# Swapping side chains on a nanobody against a RelE/ParE toxin

Our target was a type II toxin-antitoxin system RelE/ParE family toxin from Sulfobacillus.

Target sequence: MSRIRFARRALQDLWDYDRWRGHPNQGWDPVAFLLRQTISVYLERFPTYDELPFRALTIWDEPHGRLLDIELKRVLIAFRGKRFRVYVGPGVDPAELLVWRIRHPRQRPIEE

Starting nanobody, numbered sequentially along the chain: EVQLVESGGGLVQAGGSLRLSCVASGITLRNRRLAWYRQPPGNERDWVATIIATELFYADSVKGRFTVSRDNAKNTLYLQMNSLEPEDTATYYCWDRKGNIWGQGTLVTVSS

Here is the predicted structure of the unmutated complex.
Amino acid sequence: MSRIRFARRALQDLWDYDRWRGHPNQGWDPVAFLLRQTISVYLERFPTYDELPFRALTIWDEPHGRLLDIELKRVLIAFRGKRFRVYVGPGVDPAELLVWRIRHPRQRPIEE
Amino acid sequence: EVQLVESGGGLVQAGGSLRLSCVASGITLRNRRLAWYRQPPGNERDWVATIIATELFYADSVKGRFTVSRDNAKNTLYLQMNSLEPEDTATYYCWDRKGNIWGQGTLVTVSS
Repeated sequence: MSRIRFARRALQDLWDYDRWRGHPNQGWDPVAFLLRQTISVYLERFPTYDELPFRALTIWDEPHGRLLDIELKRVLIAFRGKRFRVYVGPGVDPAELLVWRIRHPRQRPIEE
Repeated sequence: EVQLVESGGGLVQAGGSLRLSCVASGITLRNRRLAWYRQPPGNERDWVATIIATELFYADSVKGRFTVSRDNAKNTLYLQMNSLEPEDTATYYCWDRKGNIWGQGTLVTVSS
């Protein structure tokens, strides 16, 4: 059972990135899957949310443009020459991590 | 002072339904990470469901039977419990992640 959980919004971010690449002829190369795997491998190094060596942030991440009142840490994860901003929160139990959002470096920042 | 108060527990026959309420004072529940936990008699507290903004997460044992929701106008978190089983017997608690605030609990007893 995986202890790295991806929120629906994070899974959508992965699919949006795959679609943004715009290469129909590469449809079997699952970039979304590979990025997800890279994130999971990196995060498995940390037993708990508190051990992530990053400051907790409040993010601007609501479809209606409202500041979310949740605790997240921004983790920078390298993938294919880019540094993705991966927003991670505590999971539903102490050993689980929740990936909330995954932002390509060219996307607008969502943290305050 | 921040308080969370659960209500709606009681005795119900297997197959029945209950709706639990968690009314907050001193904080606004909008856009917060909130959860329901339960503690069966003589056992540890188990996670049941979590709401983060518009995203819903459920323990496998309750998926399809329980629904968590939030009414921002009433500042209230709900847990709709359908198709109740004797194994659902527990004291149910709501929890605010950010403030680390628990309610006092409401007892649900499911009889055969």

Nobody measured binding here; every structure and outcome came from a predictive model.

## 1. R32L

We began with R32L, and the predicted call was worse than the starting baseline. This CDR1 swap traded positive charge for a hydrophobic side chain. Neither design had a reliable pose, so contacts could not explain the drop.

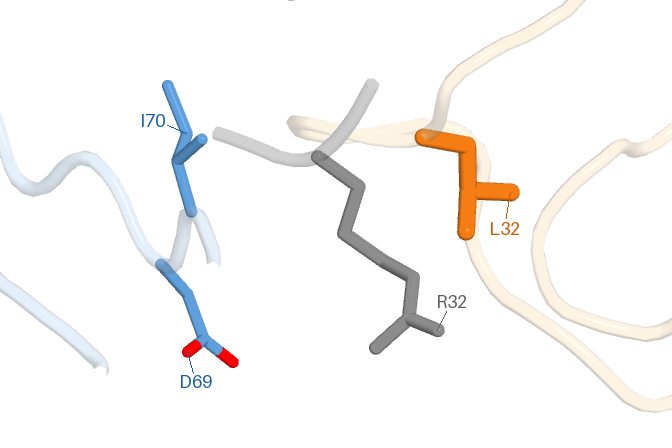
R32L near target Asp69 and Ile70, with the old side chain gray, the new one orange and target residues blue. These views use one predicted model apiece and draw its polar contacts as dashes; the text counts only contacts that most of the models share.

## 2. R33S/F57L

Against the target, R33S/F57L was predicted to perform worse than the baseline. Both side chains shrank, one in CDR1 and one in CDR2, but the binder's placement remained too uncertain to say why that hurt.

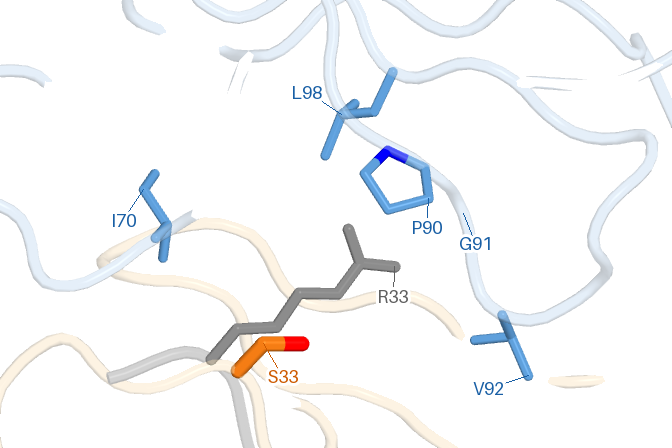
R33S with target Ile70, Pro90 and Gly91.

## 3. E55M

E55M on the binder sent predicted binding down. A CDR2 acid became a neutral, flexible methionine, again without a trustworthy pose to interpret. The starting design remained our baseline.

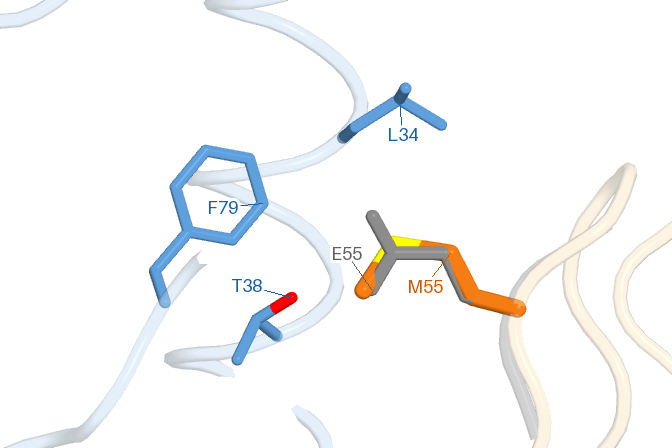
E55M, with the old binder overlaid on the new pose, near target Leu34, Thr38 and Phe79.

## 4. F57Y

When introduced into this binder, F57Y improved predicted binding and became the baseline. Now we had a credible pose, with Tyr57 in CDR2 resting against target Arg5, Val92 and Leu98. Tyrosine plausibly suited this mixed surface, offering a ring to the hydrophobic residues and a hydroxyl to the more polar surroundings.

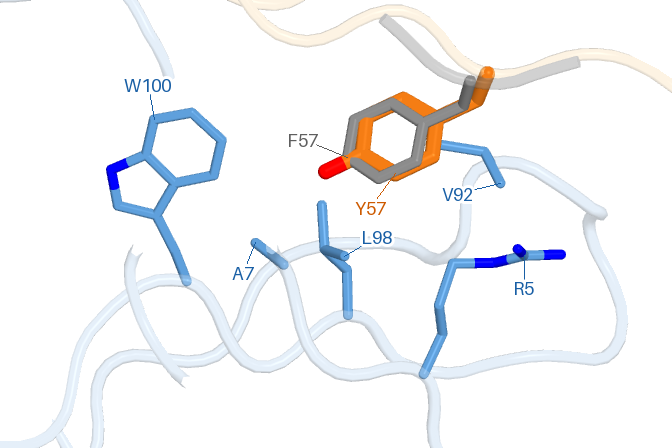
F57Y with target Arg5, Val92 and Leu98.

## 5. T54W/R97I

The modelled outcome of T54W/R97I was a greatly destabilized complex. Binder Thr54 had only grazed target Arg9, while Arg97 in CDR3 had leaned on target Pro90. The pose now became uncertain, and either the added bulk or the lost charge could have been responsible.

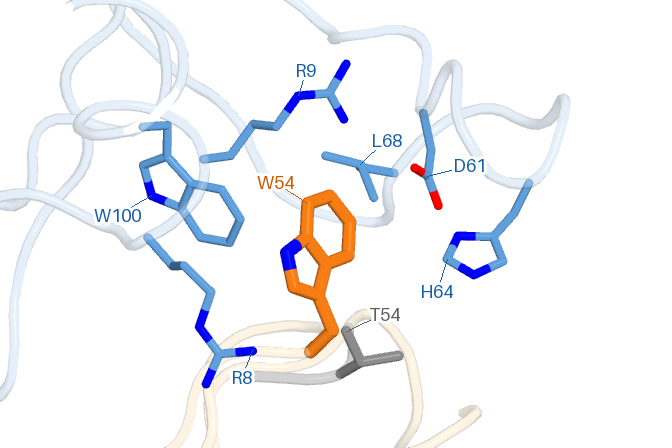
T54W with target Arg8, Arg9 and Trp100.

## 6. R97F/K98R

For R97F/K98R, the computed verdict was strongly detrimental. In the baseline, binder Arg97 touched target Pro90, and binder Lys98 formed a salt bridge with target Asp69. This candidate had no dependable pose. Phenylalanine was the more drastic chemical change, but neither swap was tried alone.

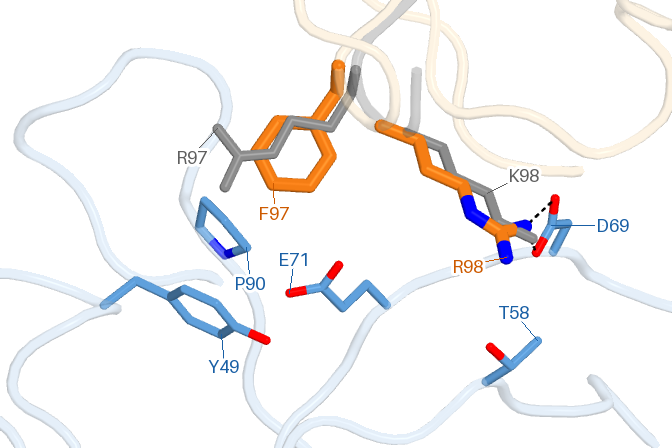
R97F/K98R with target Asp69, Glu71 and Pro90.

## 7. N31E/E55W

On N31E/E55W, the predicted call was far worse. Binder Asn31 had touched target Leu68 and shared a backbone hydrogen bond with Asp69, while binder Glu55 had hydrogen-bonded to the backbone of target Arg8 and Arg9. No clear pose survived. Perhaps Asp69 repelled the new acid, or tryptophan could not replace glutamate's bonds.

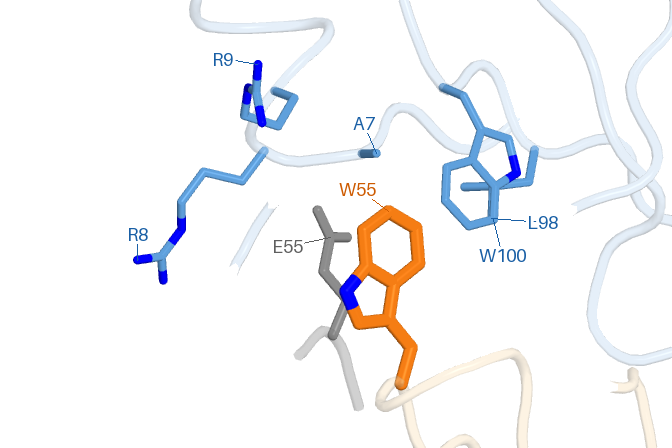
E55W with target Ala7, Arg8, Arg9 and Trp100.

## 8. R30F/I52L

Against the target, R30F/I52L was predicted to perform far worse than the baseline. Binder Arg30 had sat near the like-charged target Arg66, and binder Ile52 against target Ile70 and Trp100. Despite removing that repulsion, the candidate lost its defined pose, possibly because leucine's different branching fitted poorly.

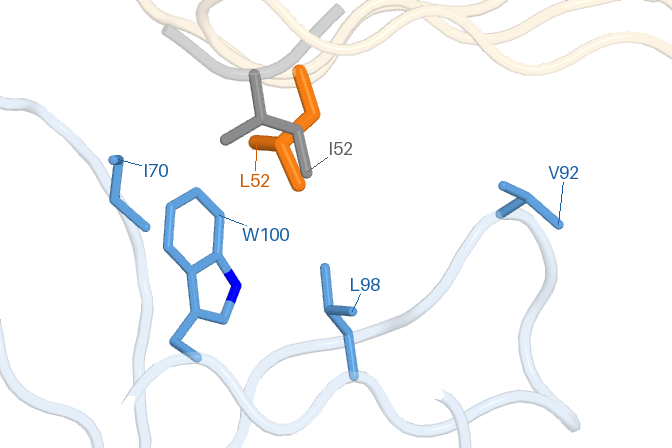
I52L with target Ile70 and Trp100.

## 9. R32K

R32K on the binder moved predicted binding up and was carried forward. Lysine kept arginine's packing and salt bridge with target Asp69. Elsewhere, binder Asn31 gained a hydrogen bond to the backbone of target Leu67, and binder Lys98 reached target Ile70. The smaller side chain may have let the loops settle closer.

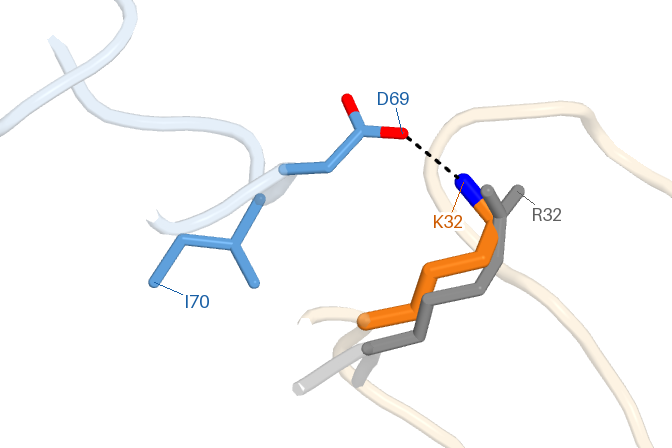
R32K with target Asp69 and Ile70.

## 10. R30E/G99R

Introduced together, R30E/G99R improved predicted binding, giving us a new baseline. Neither position had held a steady contact in the previous one. Now binder Glu30 formed a salt bridge with target Arg66, and binder Arg99 with target Asp69, while binder Lys98 also met target Glu71. Both swaps complemented a nearby charge, so we could not divide the credit.

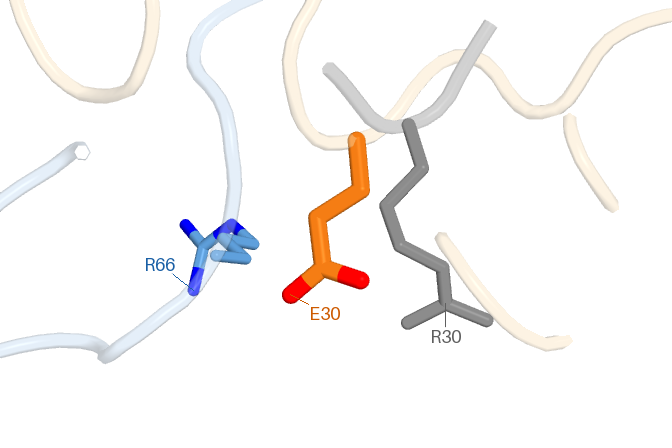
R30E with target Arg66.

## 11. R33V/E55Q

The outcome of R33V/E55Q was a much less stable modelled complex. Binder Arg33 had lain against target Ile70 and Pro90, hydrogen-bonding to the backbone of Pro90 and Gly91. Valine's side chain could not do that, and glutamine was probably a weaker partner than binder Glu55 for the target's Arg8 and Arg9 backbone. The candidate could no longer be placed reliably.

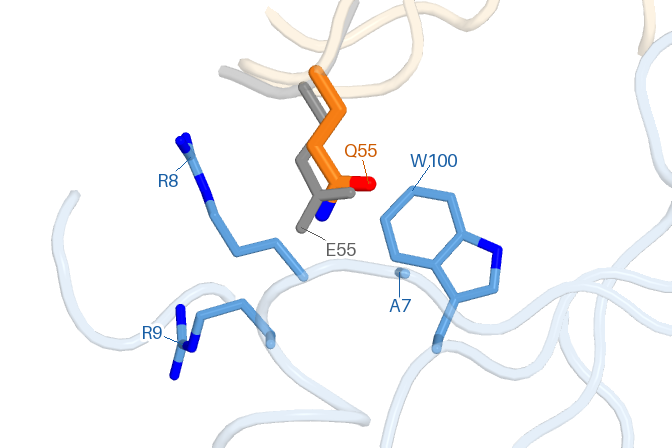
E55Q with target Ala7, Arg8, Arg9 and Trp100.

## 12. R33Q

For R33Q alone, the predicted verdict was severely detrimental. Glutamine still touched target Ile70 but lost the backbone bonds to Pro90 and Gly91. Binder Arg97 and Lys98 also let go of target Glu71. This suggested that arginine's reach and hydrogen-bond donors helped hold CDR3 in place too.

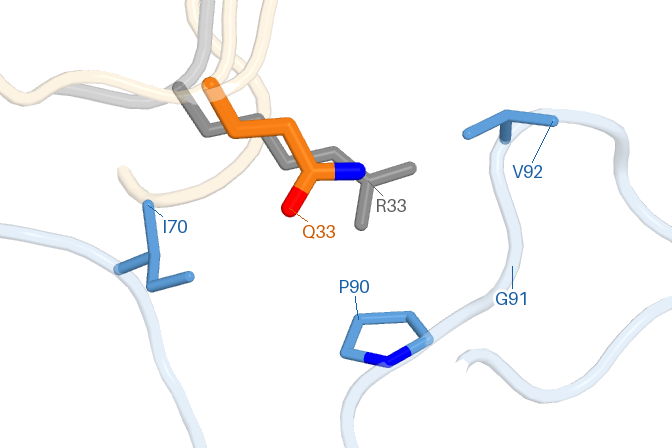
R33Q with target Ile70, Pro90 and Gly91.

## 13. A53V

With A53V, the computed call was essentially no difference, so we kept alanine. Binder Ala53 had touched target Trp100, and valine reached Leu68 and Ile70 as well. There was apparently room for it, but extra hydrophobic contact did not automatically pay.

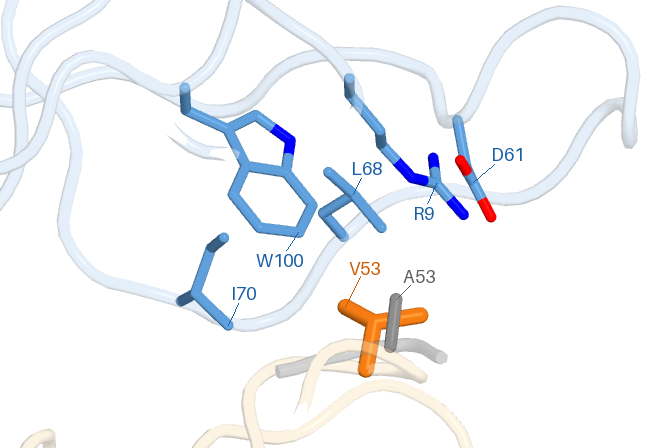
A53V with target Leu68, Ile70 and Trp100.

## 14. I52Y

Against the target, I52Y performed far below the baseline in the prediction. Tyrosine kept contact with target Ile70 and Trp100 and added Leu98, while binder Asn31 picked up target Leu68. However, binder Lys98 came away from target Ile70 and Glu71. The large ring may have shifted the binder at CDR3's expense.

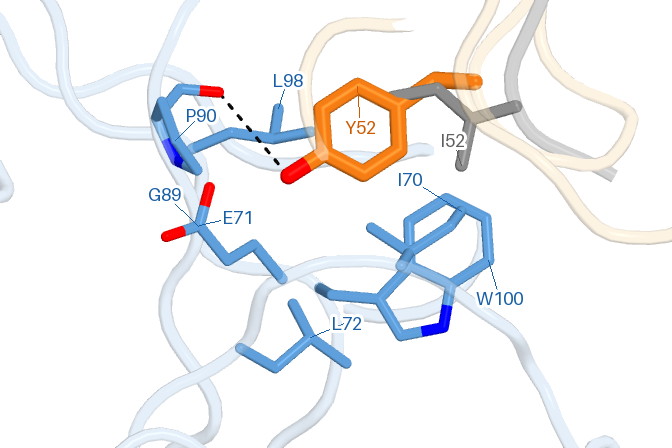
I52Y with target Ile70, Leu98 and Trp100.

## 15. A53G/E55I

A53G/E55I on the binder brought predicted binding sharply down. Gly53 lost target Trp100 and only brushed Leu68. Binder Ile55 still touched Trp100, but gave up target Ala7 and the backbone bonds to Arg8 and Arg9. A hydrocarbon side chain could not accept those bonds, a likely cost, though glycine may also have loosened CDR2.

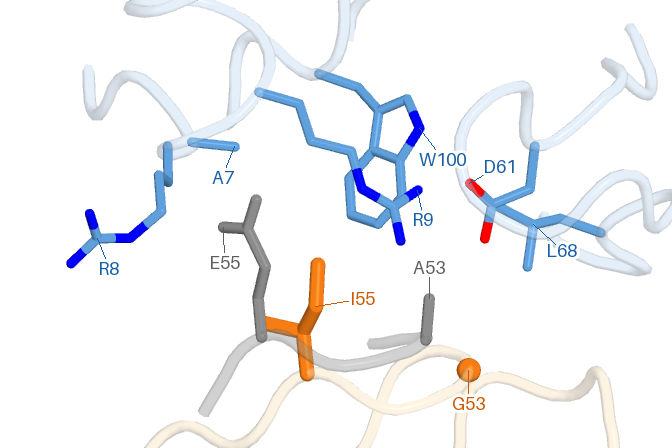
A53G/E55I with target Arg8, Arg9, Leu68 and Trp100.

## 16. R33F

When introduced into this binder, R33F greatly impaired predicted binding. The ring lay against target Ile70 and Gly91, but the backbone hydrogen bonds vanished, as did binder Arg97's salt bridge to target Glu71. As with glutamine, packing alone seemed insufficient.

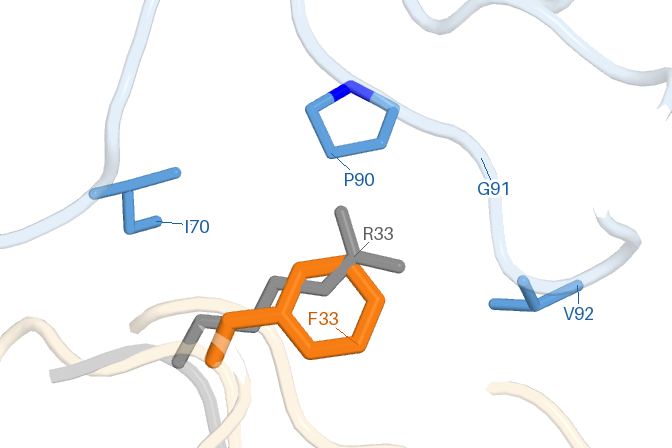
R33F with target Ile70, Pro90 and Gly91.

## 17. T54D/N100D

The modelled outcome of T54D/N100D was a more stable complex, and both swaps joined the baseline. Where binder Thr54 had skimmed target Arg8 and Arg9, aspartate formed salt bridges with these helical residues. Binder framework residue Trp47 also gained contact with target Asp93. Binder position 100 made no lasting contact before or after, so Asp54 was the likelier contributor, although it was never tested alone.

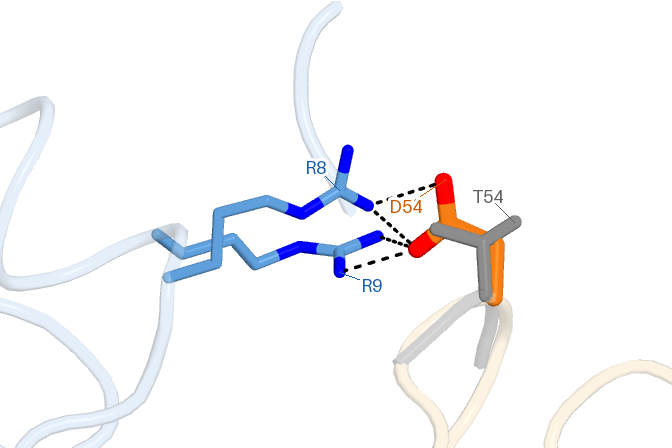
T54D with target Arg8 and Arg9.

## 18. R33E/R97H

For R33E/R97H, the computed verdict was highly detrimental. Binder Arg33 had bonded to the backbone of target Pro90 and Gly91, and binder Arg97 had paired with target Glu71. No convincing pose remained. Glutamate presumably could not donate those hydrogen bonds, and the shorter, mostly neutral histidine was a poor salt-bridge partner.

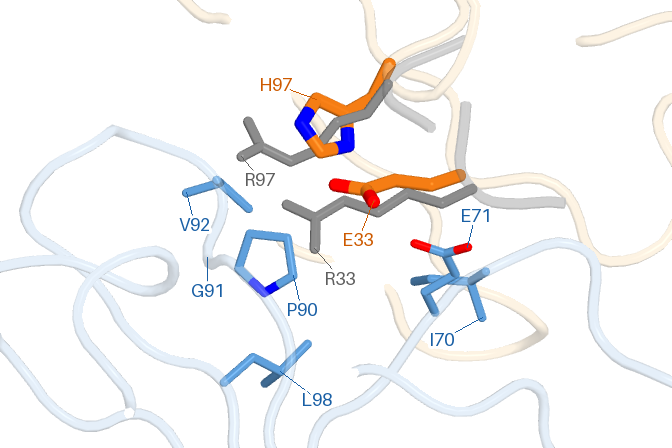
R33E/R97H with target Glu71, Pro90 and Gly91.

## 19. R99W

On R99W, the predicted call was far worse. Binder Arg99's salt bridge with target Asp69 disappeared, and tryptophan found no steady partner. Binder Trp47 and Lys98 also lost target Asp93 and Glu71, respectively. Charge appeared to matter more here than bulk.

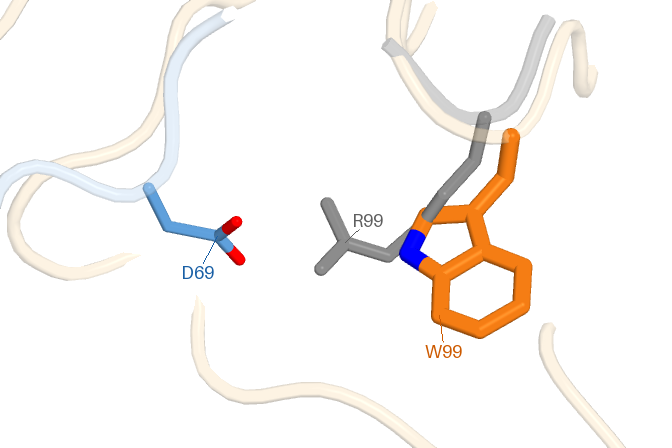
R99W with target Asp69.

## What the predictions favored

The best design overall was candidate 17, carrying R30E/R32K/T54D/F57Y/G99R/N100D. It had a confidently modelled interface and was predicted to bind far better than the start.

Final sequence: EVQLVESGGGLVQAGGSLRLSCVASGITLENKRLAWYRQPPGNERDWVATIIADELYYADSVKGRFTVSRDNAKNTLYLQMNSLEPEDTATYYCWDRKRDIWGQGTLVTVSS

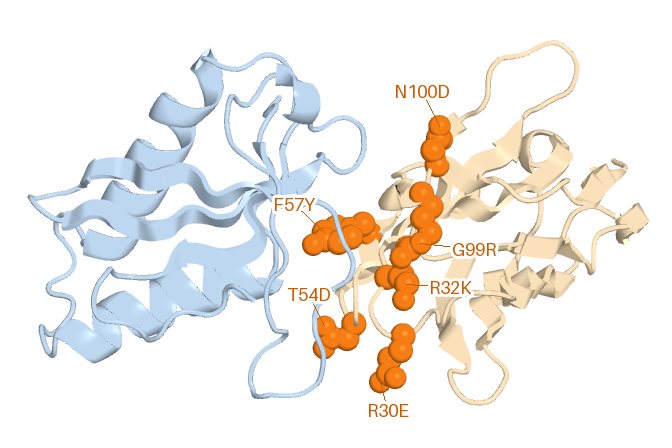
The final complex, with the target pale blue, the binder pale orange and side chains changed from the start as orange spheres.

So what did this target want? First, the predictions favored side chains that hydrogen-bonded to its backbone: binder Arg33 at target Pro90 and Gly91, and binder Glu55 at target Arg8 and Arg9. Every candidate replacing either fared worse, with the cleanest evidence at position 33.

Second, they favored locally matched charges. Binder Lys32, Lys98 and Arg99 gathered around target Asp69, and binder Arg97 paired with target Glu71. The binder's acids faced the target's arginines, Glu30 at Arg66 and Asp54 at Arg8 and Arg9.

Third, they favored packing of a suitable size: binder Ile52 against target Ile70 and Trp100, alanine or valine at binder position 53, and binder Tyr57 against target Arg5 and Val92. The swaps to avoid, by these predictions, were a bulky ring at position 52 and hydrophobic replacements for side chains that made salt bridges or bonded to the target's backbone.